# Antibody contacts on a HicB family antitoxin

The target is a HicB family antitoxin from Lactobacillaceae.

Target sequence: MKKKFQNVVDAYPVIISYDSNETEYPYFAHIVDLDSDTTGQSLEDVIKMARCAIGDEIIARQDEGLDVPKASRNVQADSKDDIVTYIDINVNKYRATIDNRTVKKTVTIPSYLNELGQEKGINFSEALTNTLREKLNI

Starting antibody Fv, its heavy (HC) and light (LC) chains each numbered sequentially: VH: EVQLQESGPGLVKPSQSLSLTCTVTGYSFARSRRLNWLRQLPGNKLEWMGYILGLDTHLYNPSLKRRISITRDTSKNQFFLQLNSVTTEDTATYYCARGISKNYGRILYWGQGTSVTVSS VL: DIQMTQTTSSLSASLGDRVTISCRASQDIDKYLNWYQQKPDGTVKLLIYYASNLESGVPSRFSGSGSGTDYSLTISNLDQDDIATYFCQQSKRRRLTFGGGTKLEIK

Computed backbone of the complex, before any changes:
Amino acid sequence: MKKKFQNVVDAYPVIISYDSNETEYPYFAHIVDLDSDTTGQSLEDVIKMARCAIGDEIIARQDEGLDVPKASRNVQADSKDDIVTYIDINVNKYRATIDNRTVKKTVTIPSYLNELGQEKGINFSEALTNTLREKLNI
Amino acid sequence: EVQLQESGPGLVKPSQSLSLTCTVTGYSFARSRRLNWLRQLPGNKLEWMGYILGLDTHLYNPSLKRRISITRDTSKNQFFLQLNSVTTEDTATYYCARGISKNYGRILYWGQGTSVTVSS
Amino acid sequence: DIQMTQTTSSLSASLGDRVTISCRASQDIDKYLNWYQQKPDGTVKLLIYYASNLESGVPSRFSGSGSGTDYSLTISNLDQDDIATYFCQQSKRRRLTFGGGTKLEIK
Repeated sequence: MKKKFQNVVDAYPVIISYDSNETEYPYFAHIVDLDSDTTGQSLEDVIKMARCAIGDEIIARQDEGLDVPKASRNVQADSKDDIVTYIDINVNKYRATIDNRTVKKTVTIPSYLNELGQEKGINFSEALTNTLREKLNI
Repeated sequence: EVQLQESGPGLVKPSQSLSLTCTVTGYSFARSRRLNWLRQLPGNKLEWMGYILGLDTHLYNPSLKRRISITRDTSKNQFFLQLNSVTTEDTATYYCARGISKNYGRILYWGQGTSVTVSS
Repeated sequence: DIQMTQTTSSLSASLGDRVTISCRASQDIDKYLNWYQQKPDGTVKLLIYYASNLESGVPSRFSGSGSGTDYSLTISNLDQDDIATYFCQQSKRRRLTFGGGTKLEIK
């Protein structure tokens, strides 16, 4: 059963650090207000991972009825080499992307595509899903 | 108040796997917390074994050479240590602990510790 | 890895004394150094973080100092509750390492 929650749309401060002694996952992200951490293989990877970690933490707090802190401003890094950045999150949108439940949709397609697709054994659900992911850039 | 409690067998035979559970109470357990396993070897040697982070990312002590796996189950407020191919040198007191990740790499919440002996 | 050395493995002192426990890092850790107290029953408490900051709820008779590679924990006005083993721990690197501990006994 899905609970309805007030959406959280904000940008949370994240401290990103790099450790050249780590070979596989040298980038680390600390999400200041949520007491959360993750790692990444590159700067862009750790930014993506941090957004997901922010979403996961806020979802977990909402689901448990816990307070969700407002994003801080004026965050300072512990080291001069660290990067302080703000990472956006839209929590309801993030919830939708991790919901793996399948829904049914009734659609209309041209008869010749239906017949040819069936003859070739095309999985219509899979084809539609892949196309939607491409159009949504997800 | 946040409490962590280790549980598992106190005796493991060499070459088998050591499996421990940490149960967290008094604090709602979320997927992105920094959750540590540590051990104290004979001679007061405290060793950080590793932690699990957000999105089940992890960092392990290289001395454990991929024998270690740390996992979690957020629905049960538990996280787990598995240490494979144990020897008598793995005899220790094992601690689970939660770090405060925003300030200086400190470990604020510690379990009571559980003794594990590896012998035939 | 950064090795942490506590050269004194045990100390004995009287109630009311002031003691200092030393910790040395194998390289500069820029004050990323924490102190822990392990009671005889095995329970562990954080005392000091970032070399000199007192953790909430810790008595003010505990203090920390140092920089670079050399750090110390000072305990003033020793109390019976201070019977414990004290560990330093560096967090300059994410792969945390601890000193060998210093056991404090009170006569």

All structures and binding outcomes here are computed, not measured.

## The His30 strand and nearby loops

HC S101T with LC Y32S is predicted to be harmless, though neither change is kept. HC Ser101 hydrogen bonds to target His30 and Asp37, whereas threonine rests against target Asp35. The shortened LC residue 32 loses its hold on target Asp78, which suggests that contact is dispensable.

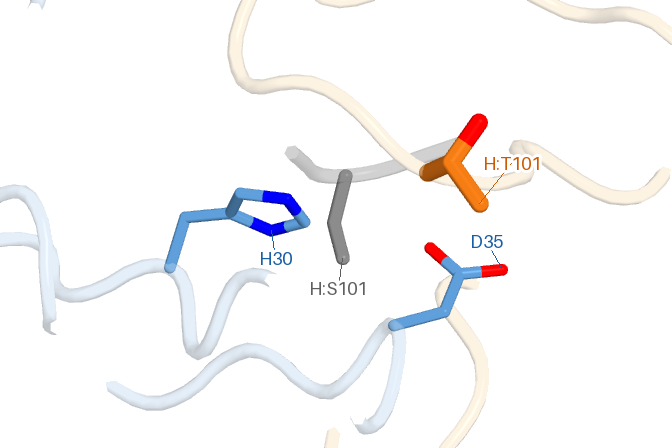
HC S101T near target His30 and Asp35, with the old binder laid onto the new pose (old side chain gray, new orange, target blue). Dashes in these pictures mark polar contacts in a single prediction; some don't hold up in repeat predictions, and the text doesn't count them.

Combining HC L53F, L59P and K102R with LC Y32V gives a large predicted loss. HC Leu53 lies against target Asp37 and Thr38, and HC Lys102 against target His30. The mutant cannot be placed reliably, so its contacts offer no explanation.

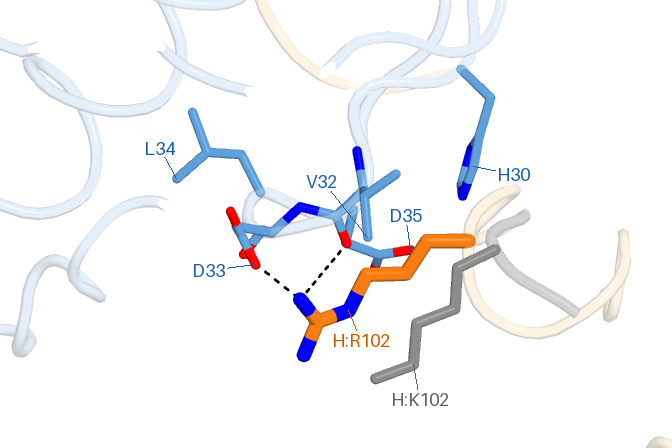
HC K102R with target His30 and Val32 through Asp35.

## The Asp37 strand and the Glu57 helix

The mutant carrying HC S28Y, S32G, L53I and T57Q is far superior by the score and becomes the best design so far. HC Gln57 hydrogen bonds to target Thr38 and Thr39, which threonine only grazed, probably because its amide reaches farther. HC Tyr28 trades a bond to target Glu64 for contacts with Glu57, Arg61 and Leu66. HC Gly32 keeps the backbone bond to target Asp37, and HC Ile53 packs much as leucine did. No single change can be credited.

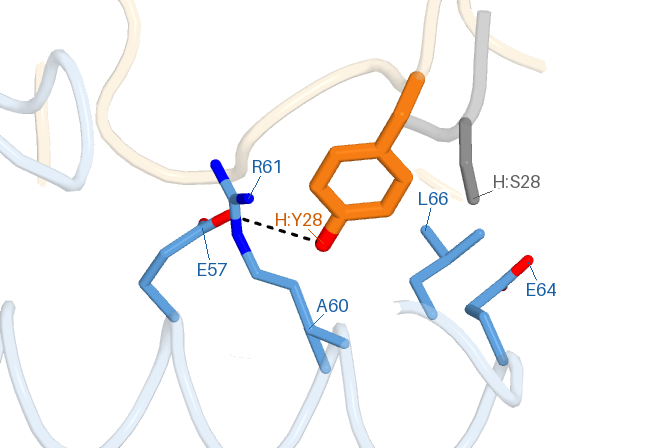
HC S28Y with target Glu57, Arg61, Glu64 and Leu66.

HC G32L plus K102Q is predicted to be very damaging. HC Gln102 adds a hydrogen bond to target His30. HC Leu32 presses against target Ser36, Ala53 and Glu57 but loses the backbone bond to Asp37, perhaps because its bulk holds the chains apart.

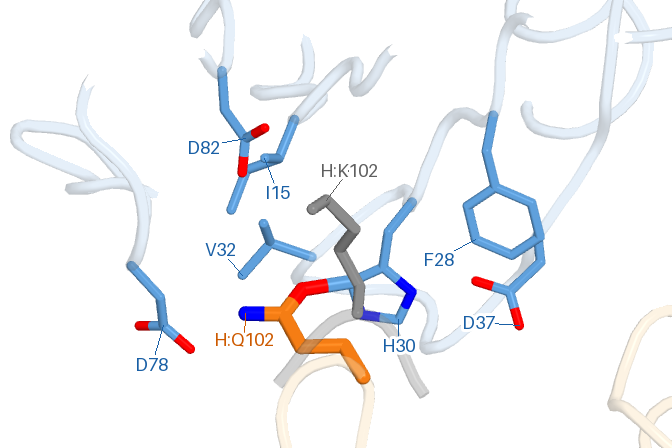
HC K102Q among target Ile15, Phe28, His30 and Val32.

A large predicted loss follows HC Y28L, G54I and R98A with LC R95Y, and the binder shifts. HC residue 28 leaves the target helix, while HC Ile54 meets target Ala53 and Asp56 instead of bonding to the Asp37 backbone. Removing the arginines also breaks salt bridges to target Asp35 and Glu22, a plausible cost on this acidic surface.

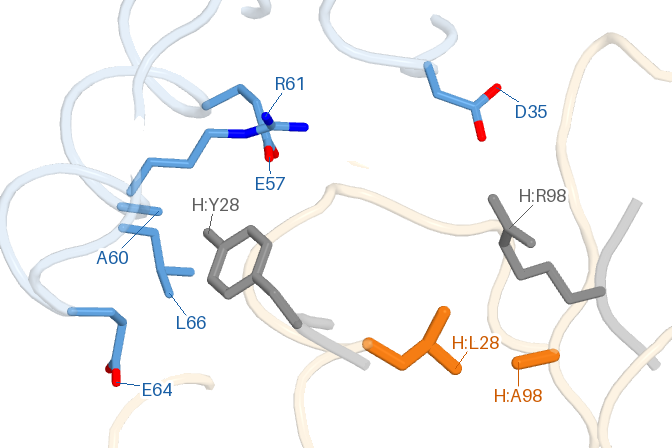
HC Y28L and R98A with target Asp35, Glu57, Arg61 and Leu66.

## The sheet face and its edge

Together, HC Y28S, R34M, K102Q and G105Y are predicted to be advantageous, making this the best design so far. HC Gln102 bonds to target His30 and also touches Val32. HC Met34 gives up a salt bridge to target Asp37 but stays against Phe28, a natural partner for a nonpolar side chain. Neither HC Ser28 nor HC Tyr105 makes lasting contact, so tyrosine at 28 appears unnecessary. The gain also points to G32L as the likelier liability in the earlier pair.

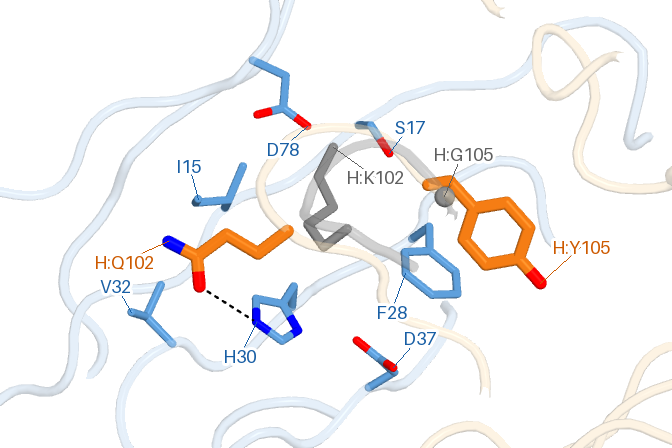
HC K102Q and G105Y with target Phe28, His30, Val32 and Asp78.

With HC Q57I and Q102N, the design is far inferior by the score. Isoleucine packs against target Thr39 and Met49 but cannot replace glutamine's hydrogen bonds to Thr38 and Thr39. The shorter HC Asn102 touches target His30 without bonding to it. Both polarity and reach may matter here.

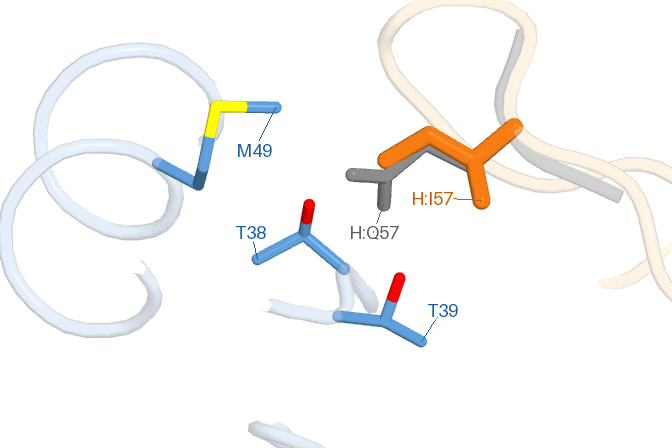
HC Q57I with target Thr38, Thr39 and Met49.

## The Glu22 loop

HC L59Y and LC Y32S are predicted to be tolerated, and the best design so far stands. Tyrosine adds a hydrogen bond to target Glu22, where leucine only packed, but LC Arg93 and Arg94 lose their bonds to target Asp19, possibly offsetting it. LC Tyr32 had only a marginal contact, with target Ser79, to give up.

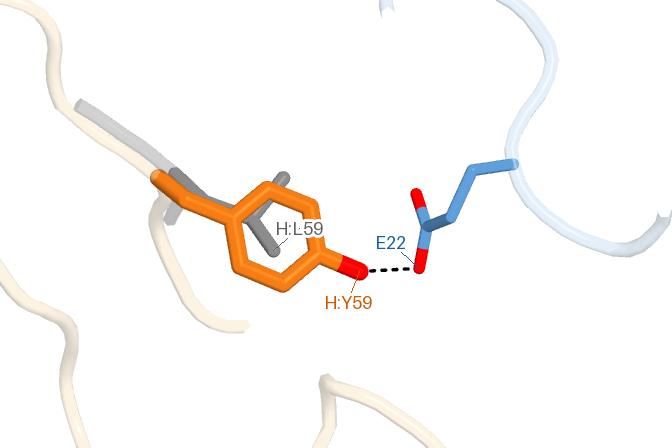
HC L59Y beside target Glu22.

## Around Asp35 and Asp37

HC R31Y, G32A and R98G with LC R93N are predicted to be very harmful, and no dependable pose emerges. The changes remove HC Arg31 from beside target Ala60, along with the arginines that pair with target Asp35 and Asp19. Lost positive charge is a possible cause, though the contacts cannot confirm it.

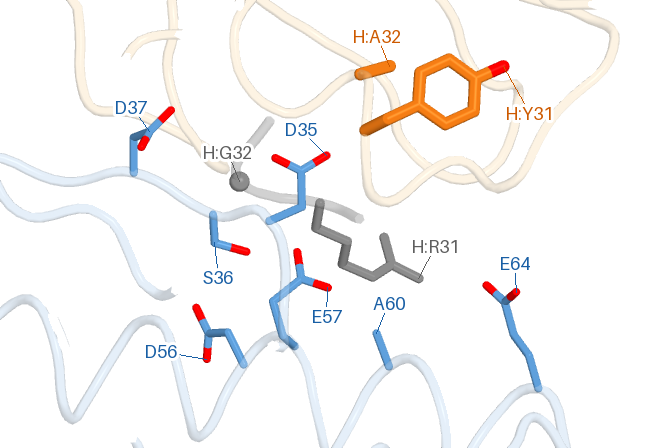
HC R31Y and G32A, laid onto the earlier design's pose, with target Asp37, Glu57, Ala60 and Glu64.

HC A30L with S101A brings neither predicted gain nor loss and is not carried forward. HC residue 30 loses contact with target Asp35. HC Ala101 packs against target Phe28 and His30 without serine's bonds to His30 and Asp37, so that hydroxyl seems optional.

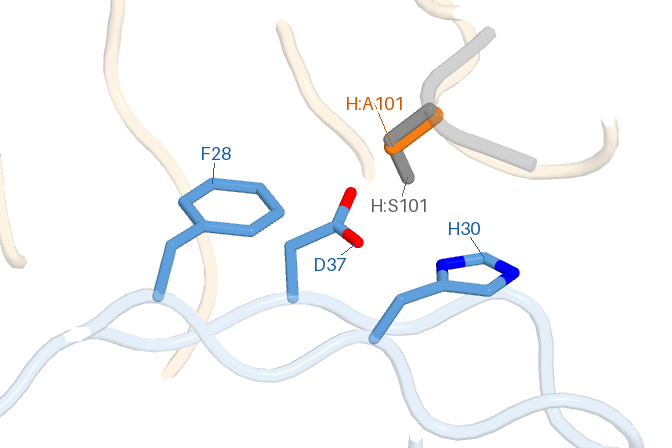
HC S101A with target Phe28, His30 and Asp37.

The combination HC F29R, G32Y, Q57G and L59A produces a large predicted loss and a shifted pose. HC residue 29 moves from target Leu66 to Ala60, and the trimmed HC residues 57 and 59 only skim the target. HC Tyr32 keeps the backbone bond to target Asp37 and adds a bond to Asp56, so preserving that backbone bond is apparently not enough.

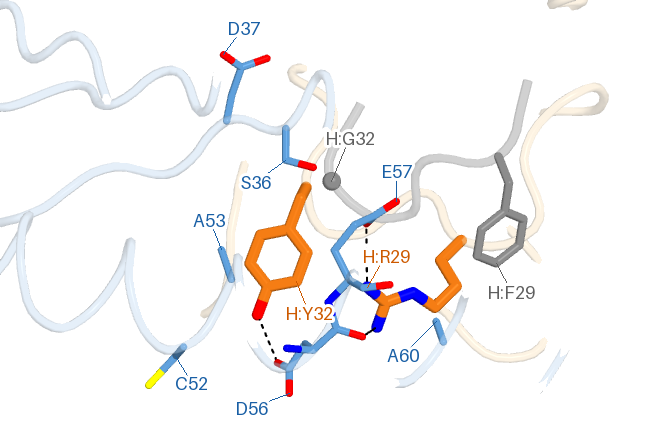
HC G32Y and F29R with target Asp37, Ala53, Asp56 and Ala60.

## The Met49 patch and the Tyr25 loop

HC R31L, I53F and L55Y with LC R94N rank far inferior by the score. Beforehand, HC Leu55 sits against target Met49, Cys52 and Ala53, and LC Arg94 bonds to the backbone of target Asp19, Tyr25 and Pro26. As with the earlier HC Phe53 mutant, the pose is uncertain. Aromatic bulk may fit poorly, but the cause is unresolved.

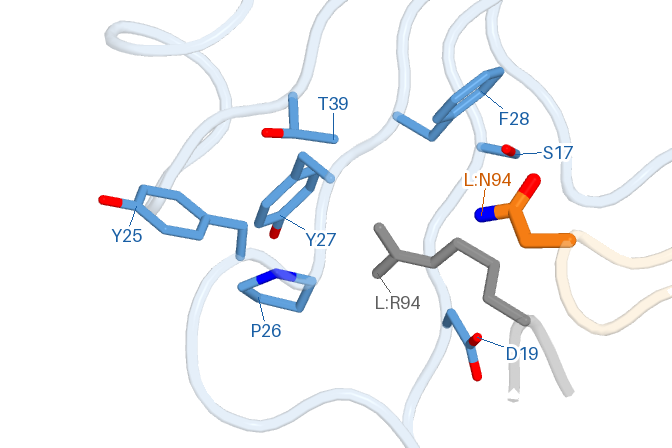
LC R94N with target Asp19, Tyr25, Pro26 and Phe28.

Introducing HC I53L and L55S with LC R93P and R94Q is predicted to be severely damaging. The binder shifts, HC Leu53 retains only target Thr38, and HC Ser55 leaves the hydrophobic patch. The new LC residues merely brush the loop the arginines held. Leucine occupied HC position 53 at the start, making the other changes likelier causes.

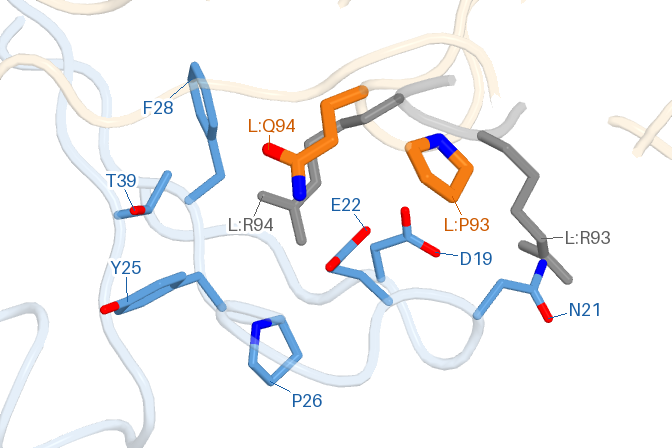
LC R94Q and R93P with target Asp19, Asn21, Glu22 and Tyr25.

## The backbone at Asp37

For HC F29Q, A30K, G54K and R98K, the result is a large predicted loss. In the displaced pose, HC Gln29 leaves target Leu66, HC Lys30 grazes target Ala60, and HC Lys54 lies against target Asp56. The backbone bonds from HC residues 32 and 54 to target Asp37 disappear, and HC Lys98 forms no salt bridge to target Asp35. Positive charge seems useful only when well placed.

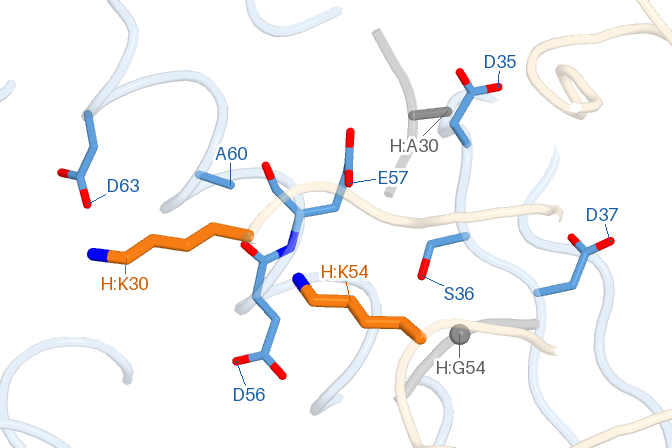
HC G54K and A30K with target Asp37, Asp56, Ala60 and Asp63.

HC G54A with S101T is predicted to be helpful, and both changes are kept. Unlike isoleucine or lysine, HC Ala54 preserves the backbone bond to target Asp37. HC Thr101 retains serine's bonds to target His30 and Asp37 and adds packing against Asp37. The extra methyl groups may improve the fit, but neither is tested alone, and S101T earlier belonged to a neutral pair.

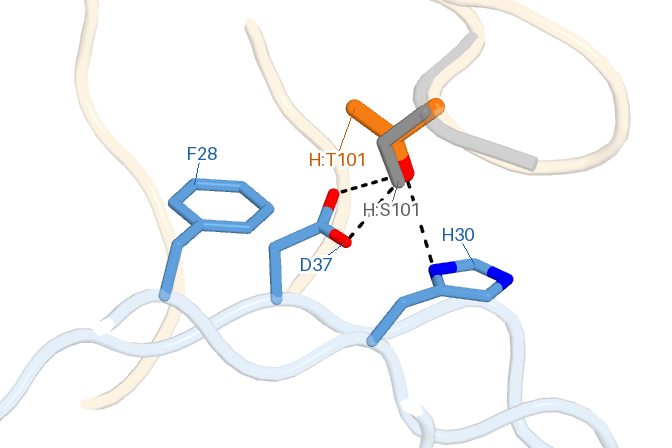
HC S101T with target Phe28, His30 and Asp37.

## What the target asks of a binder

This last mutant is the best overall, far superior to the start by the score, with a confidently predicted interface. It carries HC S32G, R34M, L53I, G54A, T57Q, S101T, K102Q and G105Y.

Final sequence: VH: EVQLQESGPGLVKPSQSLSLTCTVTGYSFARGRMLNWLRQLPGNKLEWMGYIIALDQHLYNPSLKRRISITRDTSKNQFFLQLNSVTTEDTATYYCARGITQNYYRILYWGQGTSVTVSS VL: DIQMTQTTSSLSASLGDRVTISCRASQDIDKYLNWYQQKPDGTVKLLIYYASNLESGVPSRFSGSGSGTDYSLTISNLDQDDIATYFCQQSKRRRLTFGGGTKLEIK

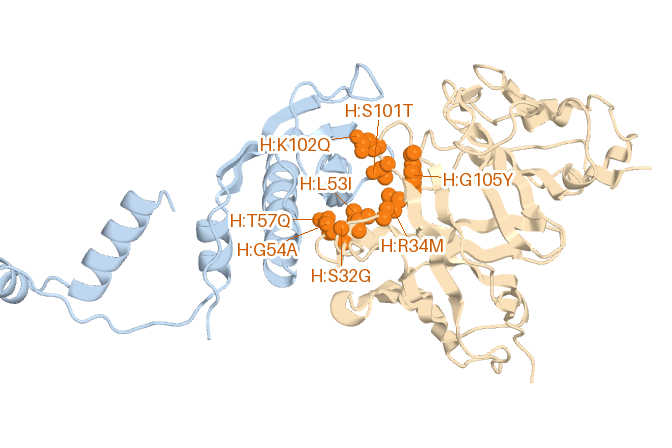
The final complex, with target pale blue, binder pale orange and side chains differing from the start as orange spheres.

The predictions favor close backbone pairing with target Asp37, through glycine at HC 32 and alanine or glycine at HC 54. Beside it, they favor glutamine at HC 57 for target Thr38 and Thr39, glutamine at HC 102 for target His30, and a small residue such as threonine at HC 101.

Nonpolar packing comes from HC Leu55 on the target's Met49 patch, HC Ile53 on target Thr38, HC Met34 on target Phe28 and HC Phe29 on target Leu66. Arginines at HC 31, 33 and 98 and LC 93 to 95 complement the target's Glu64, Asp35 and Glu22 loop. HC 28 and LC 32 appear more forgiving.

Since every change was tested in combination, the cautions are inferences. The predictions disfavor large side chains at HC 32 and 54, aromatics at HC 53, loss of the amide at HC 57 or the leucine at HC 55, and replacement of the arginines facing the target's acidic patches.